Reading a modelled antibody interface on a RelE/ParE family toxin, edit by edit

The antibody in this study covers a mostly helical face of a small bacterial toxin, and that face is chemically mixed. Greasy side chains line the middle, acidic ones sit beside them, and the chain's far end adds a positively charged patch. The target is a type II toxin-antitoxin system toxin of the RelE/ParE family, from Bacteroidota. In bacteria, such toxins are normally held in check by a partner antitoxin. Every structure here is a computer model, and every verdict on binding comes from a score computed on the modelled interface, not from an experiment.

The binder is an antibody Fv, with a heavy chain (HC) and a light chain (LC). Residues are numbered sequentially along each chain, not by an antibody scheme.

Target sequence: MKRLLLTERALDDIQDIYEYSATQWGDKVASDYIQGFEDCFSLLQSNEGLLKINRKISSRFIAYPIQKHILICDIIDDAICILTVRHASMDLMERLRKLEPTLDEEAKALFKRI
Starting binder: VH: QVQLQESGPGLVKPSETLSLTCAVSGYSVGLFMDWGWIRQPPGKGLEWIGSIDHKGSTEYNPSLKSRVTISVDTSKNQFSLKLSSVTAADTAVYYCAGKYYDLTGFKNWGQGTLVTVSS VL: QSVLTQPPSVSAAPGQKVTISCSGSSSISDKDGFSWYQQLPGTAPKRLIYDDNLRSSGIPDRFSGSKSGTSATLGITGLQTGDEADYYCGTVDSSGNWVFGGGTKLEIK

Folding the sequences together gives this model.
Amino acid sequence: MKRLLLTERALDDIQDIYEYSATQWGDKVASDYIQGFEDCFSLLQSNEGLLKINRKISSRFIAYPIQKHILICDIIDDAICILTVRHASMDLMERLRKLEPTLDEEAKALFKRI
Amino acid sequence: QVQLQESGPGLVKPSETLSLTCAVSGYSVGLFMDWGWIRQPPGKGLEWIGSIDHKGSTEYNPSLKSRVTISVDTSKNQFSLKLSSVTAADTAVYYCAGKYYDLTGFKNWGQGTLVTVSS
Amino acid sequence: QSVLTQPPSVSAAPGQKVTISCSGSSSISDKDGFSWYQQLPGTAPKRLIYDDNLRSSGIPDRFSGSKSGTSATLGITGLQTGDEADYYCGTVDSSGNWVFGGGTKLEIK
Repeated sequence: MKRLLLTERALDDIQDIYEYSATQWGDKVASDYIQGFEDCFSLLQSNEGLLKINRKISSRFIAYPIQKHILICDIIDDAICILTVRHASMDLMERLRKLEPTLDEEAKALFKRI
Repeated sequence: QVQLQESGPGLVKPSETLSLTCAVSGYSVGLFMDWGWIRQPPGKGLEWIGSIDHKGSTEYNPSLKSRVTISVDTSKNQFSLKLSSVTAADTAVYYCAGKYYDLTGFKNWGQGTLVTVSS
Repeated sequence: QSVLTQPPSVSAAPGQKVTISCSGSSSISDKDGFSWYQQLPGTAPKRLIYDDNLRSSGIPDRFSGSKSGTSATLGITGLQTGDEADYYCGTVDSSGNWVFGGGTKLEIK
């Protein structure tokens, strides 16, 4: 199994998704939705090839759709890094382009100890 | 937004068990975070007591380990601290806190609750 | 006897710069990151810095962190009176147990 790590940004995004979902539909629905992300992470750790069949949004990052969201990922030194979790939207590419330098810095800082 | 709130008796007699609960709102205790207890004697520094992950695995400060139990109740979305055989040296403000990884440190903190150990 | 040693106090004038050191003993892991916490009087600690040099959300860039071996440094520039607080470093030891430094009181004179 590959090591999978999440940046603090990605974990904060997941907390925000939980909070929104819980406000709209209650804690049970929110917990089930977030469990879907954990299940996806386990799947990716055992099946890294699923990331390689997806087209990159940029020269550096992989977009992997899950439920109503998109995981923005990278592979650094044989580890899977979840950089951010974004809602699928029409302006996603523009927003990601603006974030790329920051996401790259956050990923490098998190994995500098690998 | 994740919020943490400590609750429990503010006064505990020597030799008894200090028992505190941390209520977590805005997030599930069973998802992604480790939960910890930190204390601070009046006018002194922070002391880590122990932590628990979402699988129930615990780590305890070696100086306290024989007296500490930390547990999670997912049905109530809470985690708790029990510290047995207390003395005046256990008088402190007790904080609950959450962290994602050791690298992140403790990101979310409760407001703290003073527990006084006195006859 | 703390495995993380901080000076008990530092002081500086408004607008100046200060650094706060956190010196780790040999029992500190060099594979994990340092975090820094501000504690204003009568309040809970607030995380400023994690993983040596990453700022928490909402923390201005006049707060910075760095690490050398098992030791860490918090830098604060453009000091304001509201920065008067206790500051703690934290990390894990080589056995995986969490540890805080003894704390540093910053006085703005």

In the starting model, HC F32 in CDR-H1 sat among the target's L11, I14, I34, E38 and F41. Beside it, HC Y27 lay over the target's Q15 and Y18. From CDR-H3, HC Y100 rested on E8, L11 and Q15 and hydrogen-bonded to D12 and Q15, while HC K107 formed a salt bridge with D12. The light chain worked mainly at the charged end, where LC D51 and LC D52 paired with the target's R113. This design was the first baseline, and each round was compared with the best design so far.

Round 1 made the edit HC M33->Y, in CDR-H1. Predicted affinity fell, so the baseline stayed as it was. The methionine had made only glancing contact with the target's Q15, whereas the tyrosine hydrogen-bonded to it. Meanwhile, HC Y100 no longer rested on that same Q15. One contact was gained and another lost, and the list does not explain why the balance came out worse.

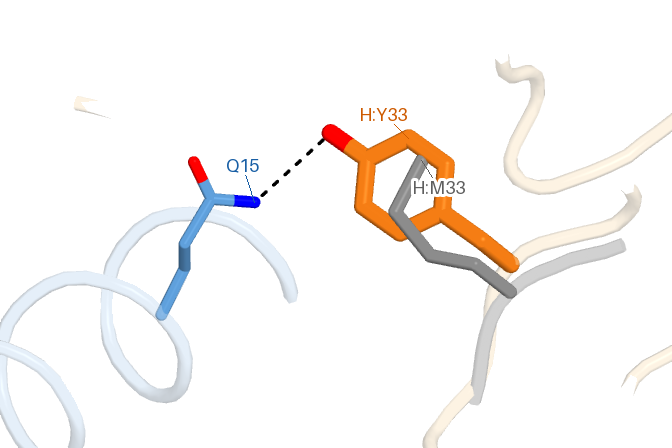
HC M33->Y, with the old side chain in gray, the new one in orange and the target's Q15 in blue. Each close-up shows one of several predicted models, with close polar atoms joined by dashes; the text follows the consensus of the predictions, so the two can differ.

Round 2 tested HC Y27->L, also in CDR-H1. The edited design was inferior by the score and was not kept. Y27 had covered the target's Q15 and Y18, but leucine kept only a light touch on Y18. Farther away, LC D51 lost a backbone hydrogen bond to K112. Leucine has no aromatic ring, so it was probably a poorer partner for this patch.

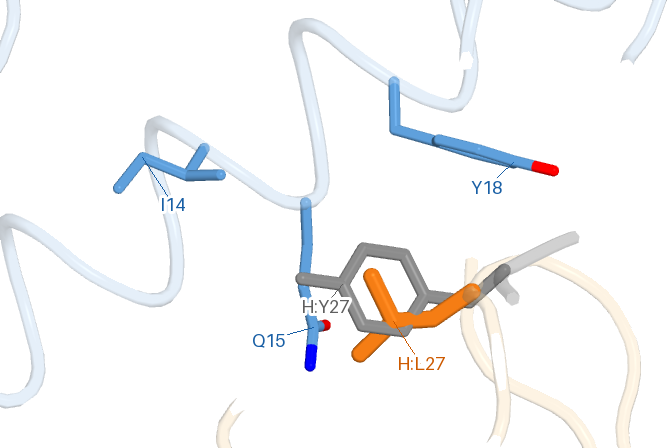
HC Y27->L beside the target's I14, Q15 and Y18.

In round 3 the edit was LC D32->N, in CDR-L1. Predicted binding was about as strong as before, and the baseline did not change. The aspartate had only brushed the target's R113, and the asparagine made no lasting contact with the target. The backbone hydrogen bond from LC D51 to K112 was also missing. Losing a negative charge near an arginine might be expected to hurt, but this contact was probably too loose to matter much.

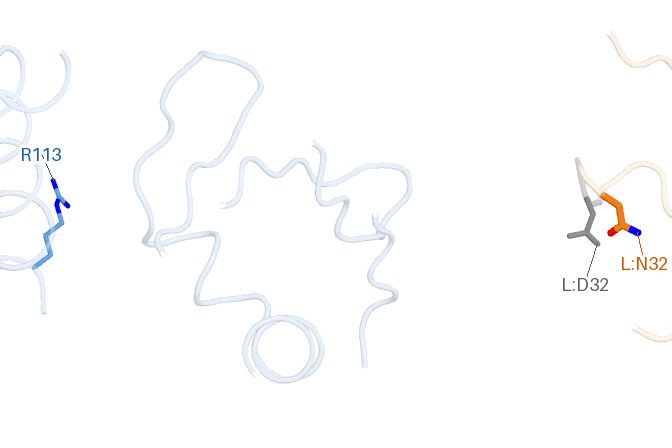
LC D32->N near the target's R113.

Round 4 turned to the neighboring position with LC K31->Y. The predicted affinity was essentially unchanged, so the baseline was retained. Lysine and tyrosine alike made only marginal contact with the target's R113. Elsewhere, HC L103 came to rest on L110. Tyrosine removed a positive charge from the neighborhood of a positive arginine, yet the score hardly responded, which suggests that this position lies at the edge of the interface.

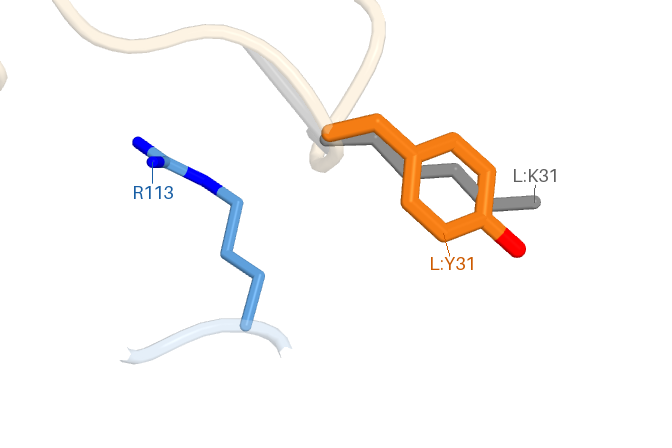
LC K31->Y near the target's R113.

Round 5 introduced HC T104->R, in CDR-H3. This design was expected to be a stronger binder, and it became the new baseline. The threonine had made slight contact with the target's E8. The arginine side chain hydrogen-bonded to the backbone of L6 and lay against T7 and E8, although it also came near R113, another positive charge. HC L31 gained contact with S31, and HC Y100 gained a hydrogen bond to the backbone of D12. In exchange, HC Y101 left L11 and HC L103 left R113. A long, positive side chain beside an acidic residue is the likeliest source of the gain.

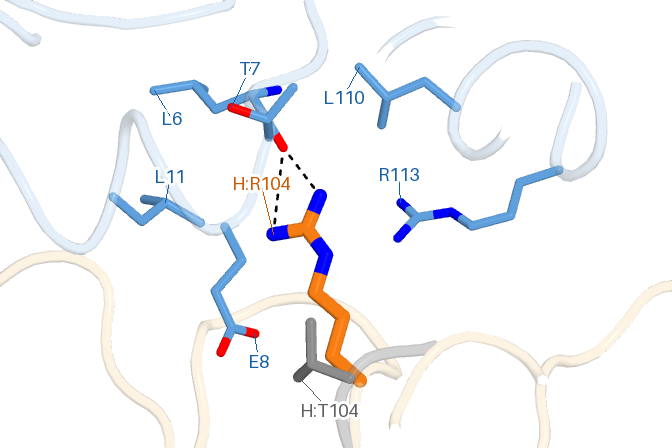
HC T104->R among the target's L6, T7, E8, L11, L110 and R113.

Round 6 applied HC Y100->F to the new baseline. It was predicted to bind worse, and the edit was dropped. The phenylalanine still lay against E8, L11 and Q15, and it touched D12 as well. What disappeared were the hydrogen bonds to the side chains of D12 and Q15 and to the backbone of D12. Because the two residues differ only by a hydroxyl group, that group probably accounts for the drop.

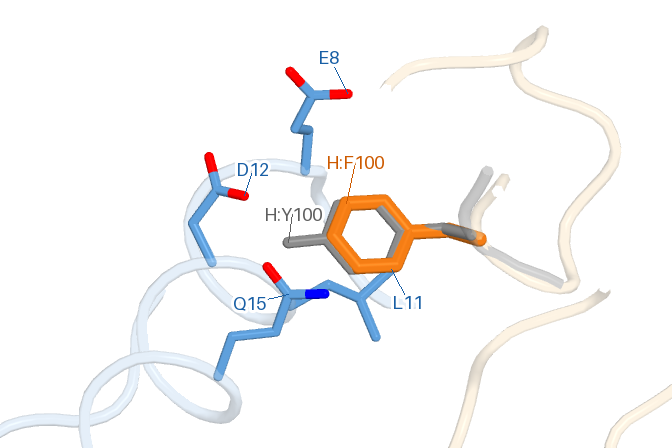
HC Y100->F beside the target's E8, L11, D12 and Q15.

Round 7 combined HC Y27->F/F32->S/R104->T with LC L54->F. Predicted binding was far weaker, and the baseline stood. The model did not settle on a trustworthy arrangement, so the new contacts cannot be read. In the baseline, F32 filled the greasy patch formed by L11, I14, I34 and F41, next to E38; Y27 covered Q15 and Y18; R104 reached L6, T7 and E8; and LC L54 touched A109. Serine is small and polar, a poor match for the patch under F32, but the four edits share the blame.

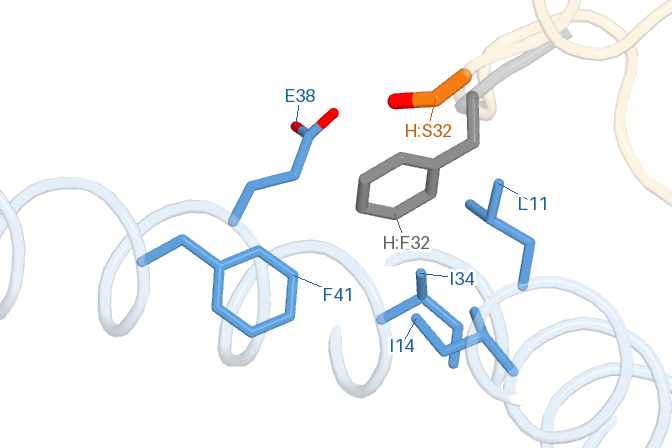
HC F32->S, with the variant laid onto the earlier design's pose, near the target's L11, I14, I34, E38 and F41.

Round 8 returned to CDR-H3 with HC Y100->A. The result was much inferior by the score, and the baseline remained in place. Alanine kept only a faint contact with L11, giving up the contacts with E8 and Q15 and every hydrogen bond. Neighbors shifted: HC M33 moved onto L11, HC D102 onto R113, and HC K107 formed a salt bridge with E8, while HC L31 lost S31 and HC F32 lost L11. These new contacts evidently did not make up for the missing ring and hydroxyl.

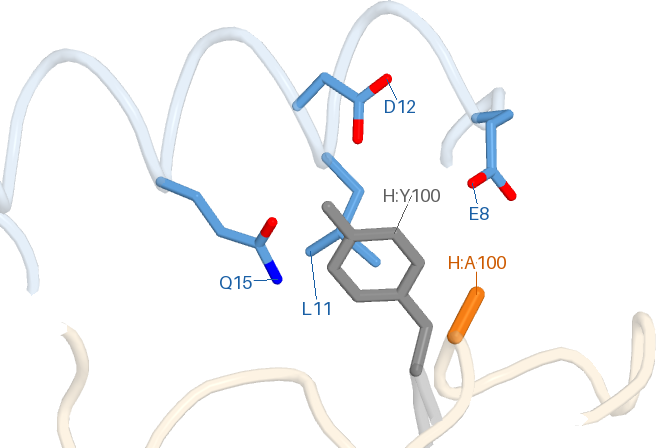
HC Y100->A beside the target's E8, L11, D12 and Q15.

Round 9 joined four heavy-chain edits, L31->A/Y100->D/D102->N/K107->N. The combination was expected to be a far weaker binder and was not carried forward. Again the modelled pose was too uncertain to show what the new residues did. Before the edits, L31 lay on S31 and I34, Y100 made its usual contacts, D102 formed a salt bridge with R113, and K107 formed one with D12. Two of the edits removed charges from salt bridges, and Y100->D placed a negative charge near the acidic E8 and D12. That is a plausible joint cause, but no single edit can be singled out.

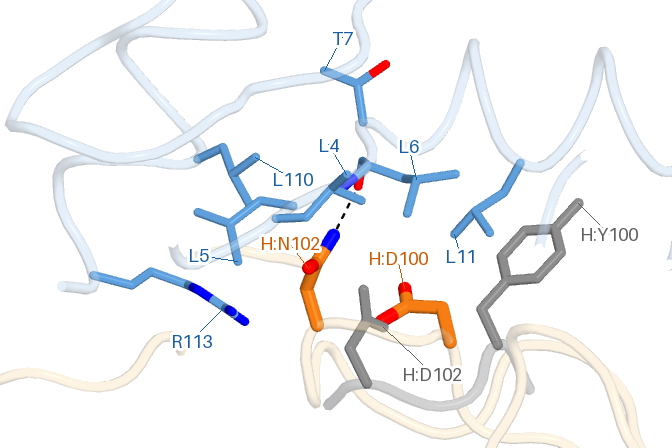
HC Y100->D and HC D102->N near the target's L4, L5, L6, T7, L11, L110 and R113.

Round 10 placed a proline at the same CDR-H3 position, HC Y100->P. Predicted affinity dropped, and the baseline was kept. Proline rested on L11 alone. HC M33 again moved onto L11 and HC K107 paired with E8, but HC L31 lost S31, HC F32 lost L11, and HC R104 lost E8. Proline's side chain cannot form hydrogen bonds, which probably contributed to the fall.

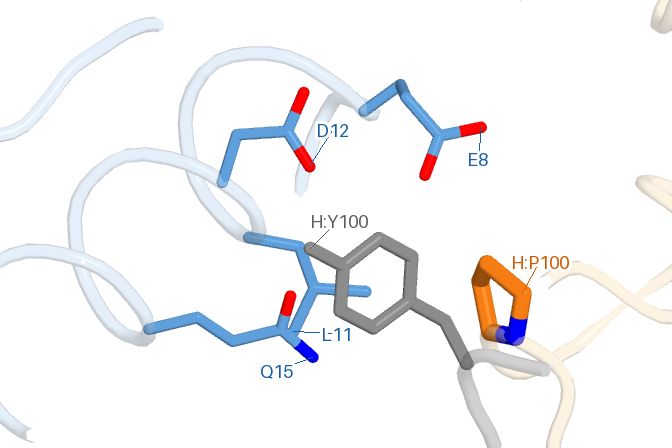
HC Y100->P beside the target's E8, L11, D12 and Q15.

Round 11 made the edit HC L31->F, in CDR-H1. The variant was superior by the score and became the baseline. Leucine had lain against the target's S31 and I34; phenylalanine held both and added Q35. The larger aromatic side chain probably covered more of this helical surface.

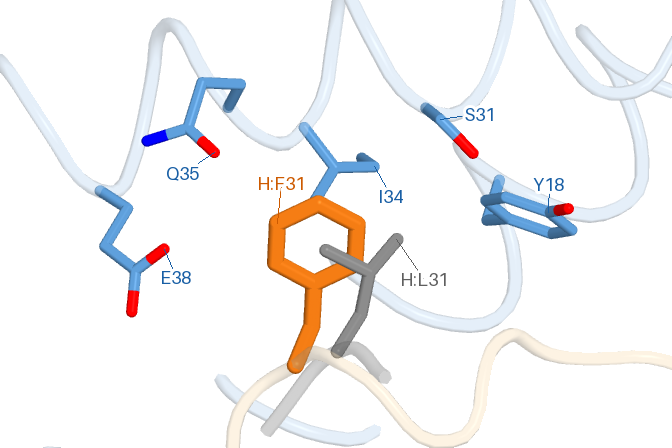
HC L31->F near the target's Y18, S31, I34, Q35 and E38.

Round 12 tried HC L103->F, in CDR-H3. The score put it level with the baseline, which was left unchanged. Leucine had touched E8 and L11, while phenylalanine held no lasting contact with the target. Losing both contacts at so little predicted cost suggests that they contributed little.

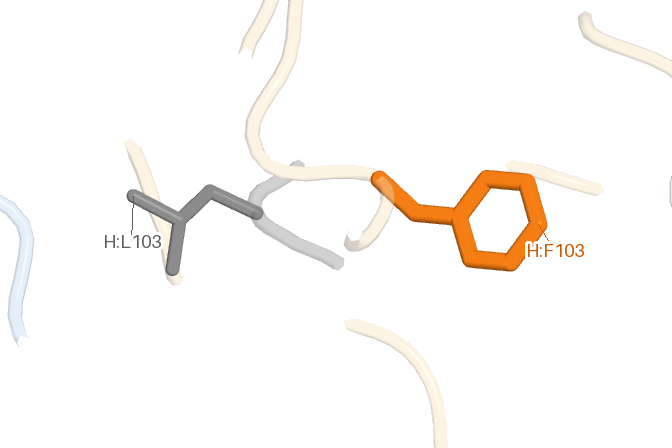
HC L103->F, with the old binder laid onto the new pose and no target residue close enough to be drawn.

Round 13 brought together HC M33->Y/E59->K/Y101->I and LC N53->S. The set was predicted to bind better, and all four edits entered the baseline. Y33 hydrogen-bonded to Q15, as it had in round 1. At HC 59 and LC 53, neither the old residue nor the new one held on to the target. HC Y101 had rested on L6, while I101 only grazed L11. Around them, HC D102 gained contact with L5 and HC R104 with R113, while HC Y100 lost its contact with Q15. Since M33->Y alone had scored worse in the starting design, the gain belongs to the set, and the contacts do not show which edit mattered.

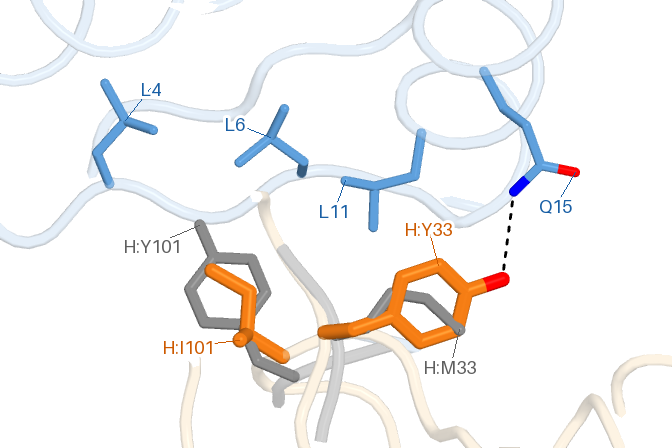
HC Y101->I and HC M33->Y near the target's L4, L6, L11 and Q15.

Round 14 changed one CDR-H3 residue, HC D102->V. Predicted binding became far weaker, and the edit was discarded. The aspartate had lain against L5, with its backbone hydrogen-bonded to R113. No reliable pose emerged for the valine. Valine carries no charge, so losing a negative side chain near the positive R113 may well explain the collapse.

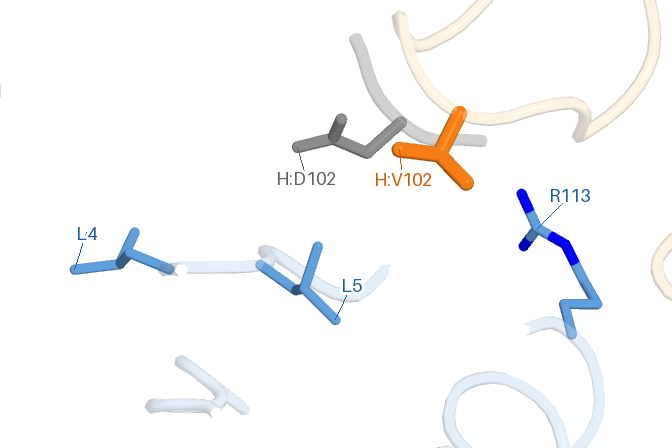
HC D102->V near the target's L4, L5 and R113.

Round 15 combined HC Y27->T/K107->N with LC D32->W/D51->I. This design was predicted to bind much worse, and the baseline held. Its pose, too, was unreliable. Previously Y27 covered Q15 and Y18, K107 paired with D12, LC D51 paired with R113, and LC D32 only skimmed R113. The edits removed both salt-bridging charges and an aromatic ring, a likely shared cause that cannot be divided among them.

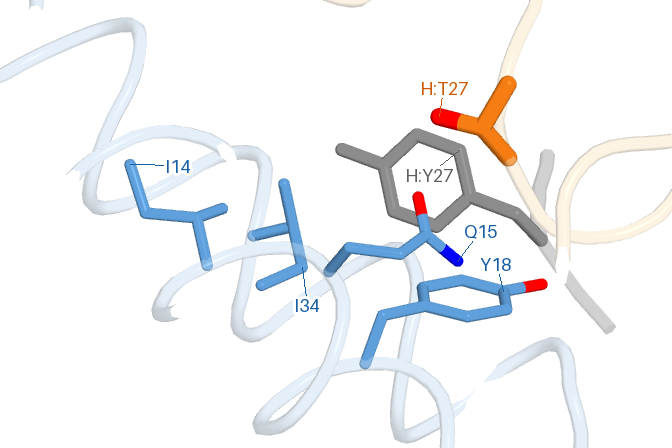
HC Y27->T near the target's I14, Q15, Y18 and I34.

Round 16 made the edit HC L103->N. Predicted affinity barely moved, and the baseline was not replaced. Leucine had rested on E8, whereas asparagine only grazed R113. HC R104 swung back to T7, E8 and a hydrogen bond with the backbone of L6, giving up R113, and HC D102 lost L5. These gains and losses may roughly have cancelled.

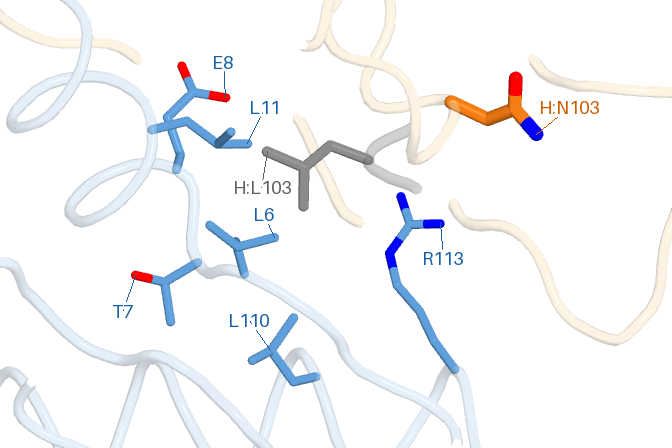
HC L103->N near the target's L6, T7, E8, L11, L110 and R113.

The best design overall was the one from round 13. It carries HC L31->F, M33->Y, E59->K, Y101->I and T104->R, together with LC N53->S, and its predicted binding is far stronger than that of the starting design.

Best design: VH: QVQLQESGPGLVKPSETLSLTCAVSGYSVGFFYDWGWIRQPPGKGLEWIGSIDHKGSTKYNPSLKSRVTISVDTSKNQFSLKLSSVTAADTAVYYCAGKYIDLRGFKNWGQGTLVTVSS VL: QSVLTQPPSVSAAPGQKVTISCSGSSSISDKDGFSWYQQLPGTAPKRLIYDDSLRSSGIPDRFSGSKSGTSATLGITGLQTGDEADYYCGTVDSSGNWVFGGGTKLEIK

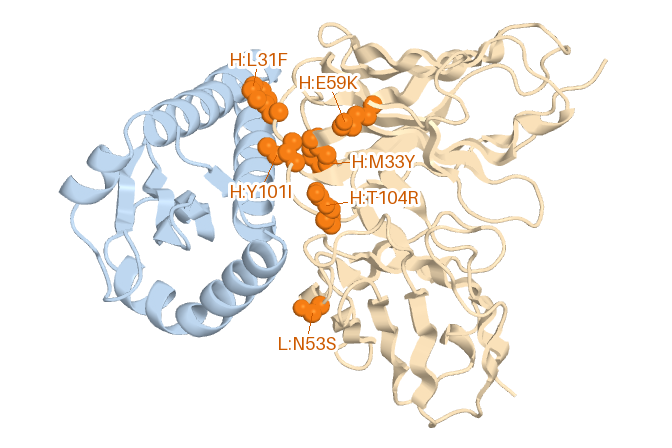
The whole final complex, with the target in pale blue, the binder in pale orange and the side chains that differ from the start as orange spheres.

For this target, the predictions favor a tyrosine at HC 100 above all, since it offers both a ring for L11 and a hydroxyl for D12 and Q15. Phenylalanine, proline and alanine each scored worse there, and aspartate appeared only in a failed combination. Aromatic side chains also suit CDR-H1: tyrosine at HC 27 outscored leucine, and phenylalanine at HC 31 outscored leucine. Phenylalanine at HC 32 fills the greasiest patch, though its loss was tested only alongside other edits.

Charge should be matched to the target's own. The predictions favor keeping the aspartate at HC 102, near R113, and a long positive side chain at HC 104, within reach of E8. Lysine at HC 107 and aspartate at LC 51 make sensible salt bridges with D12 and R113, but their replacements were never tested alone. Positions HC 103, LC 31 and LC 32 tolerated the single edits tried, so they look like poor places to seek large gains. Tyrosine at HC 33 remains uncertain, having scored worse alone and better in company. What to avoid is clearer: shrinking or stripping the hydroxyl from HC 100, removing the charge at HC 102, and making several changes at once among the residues that anchor the interface.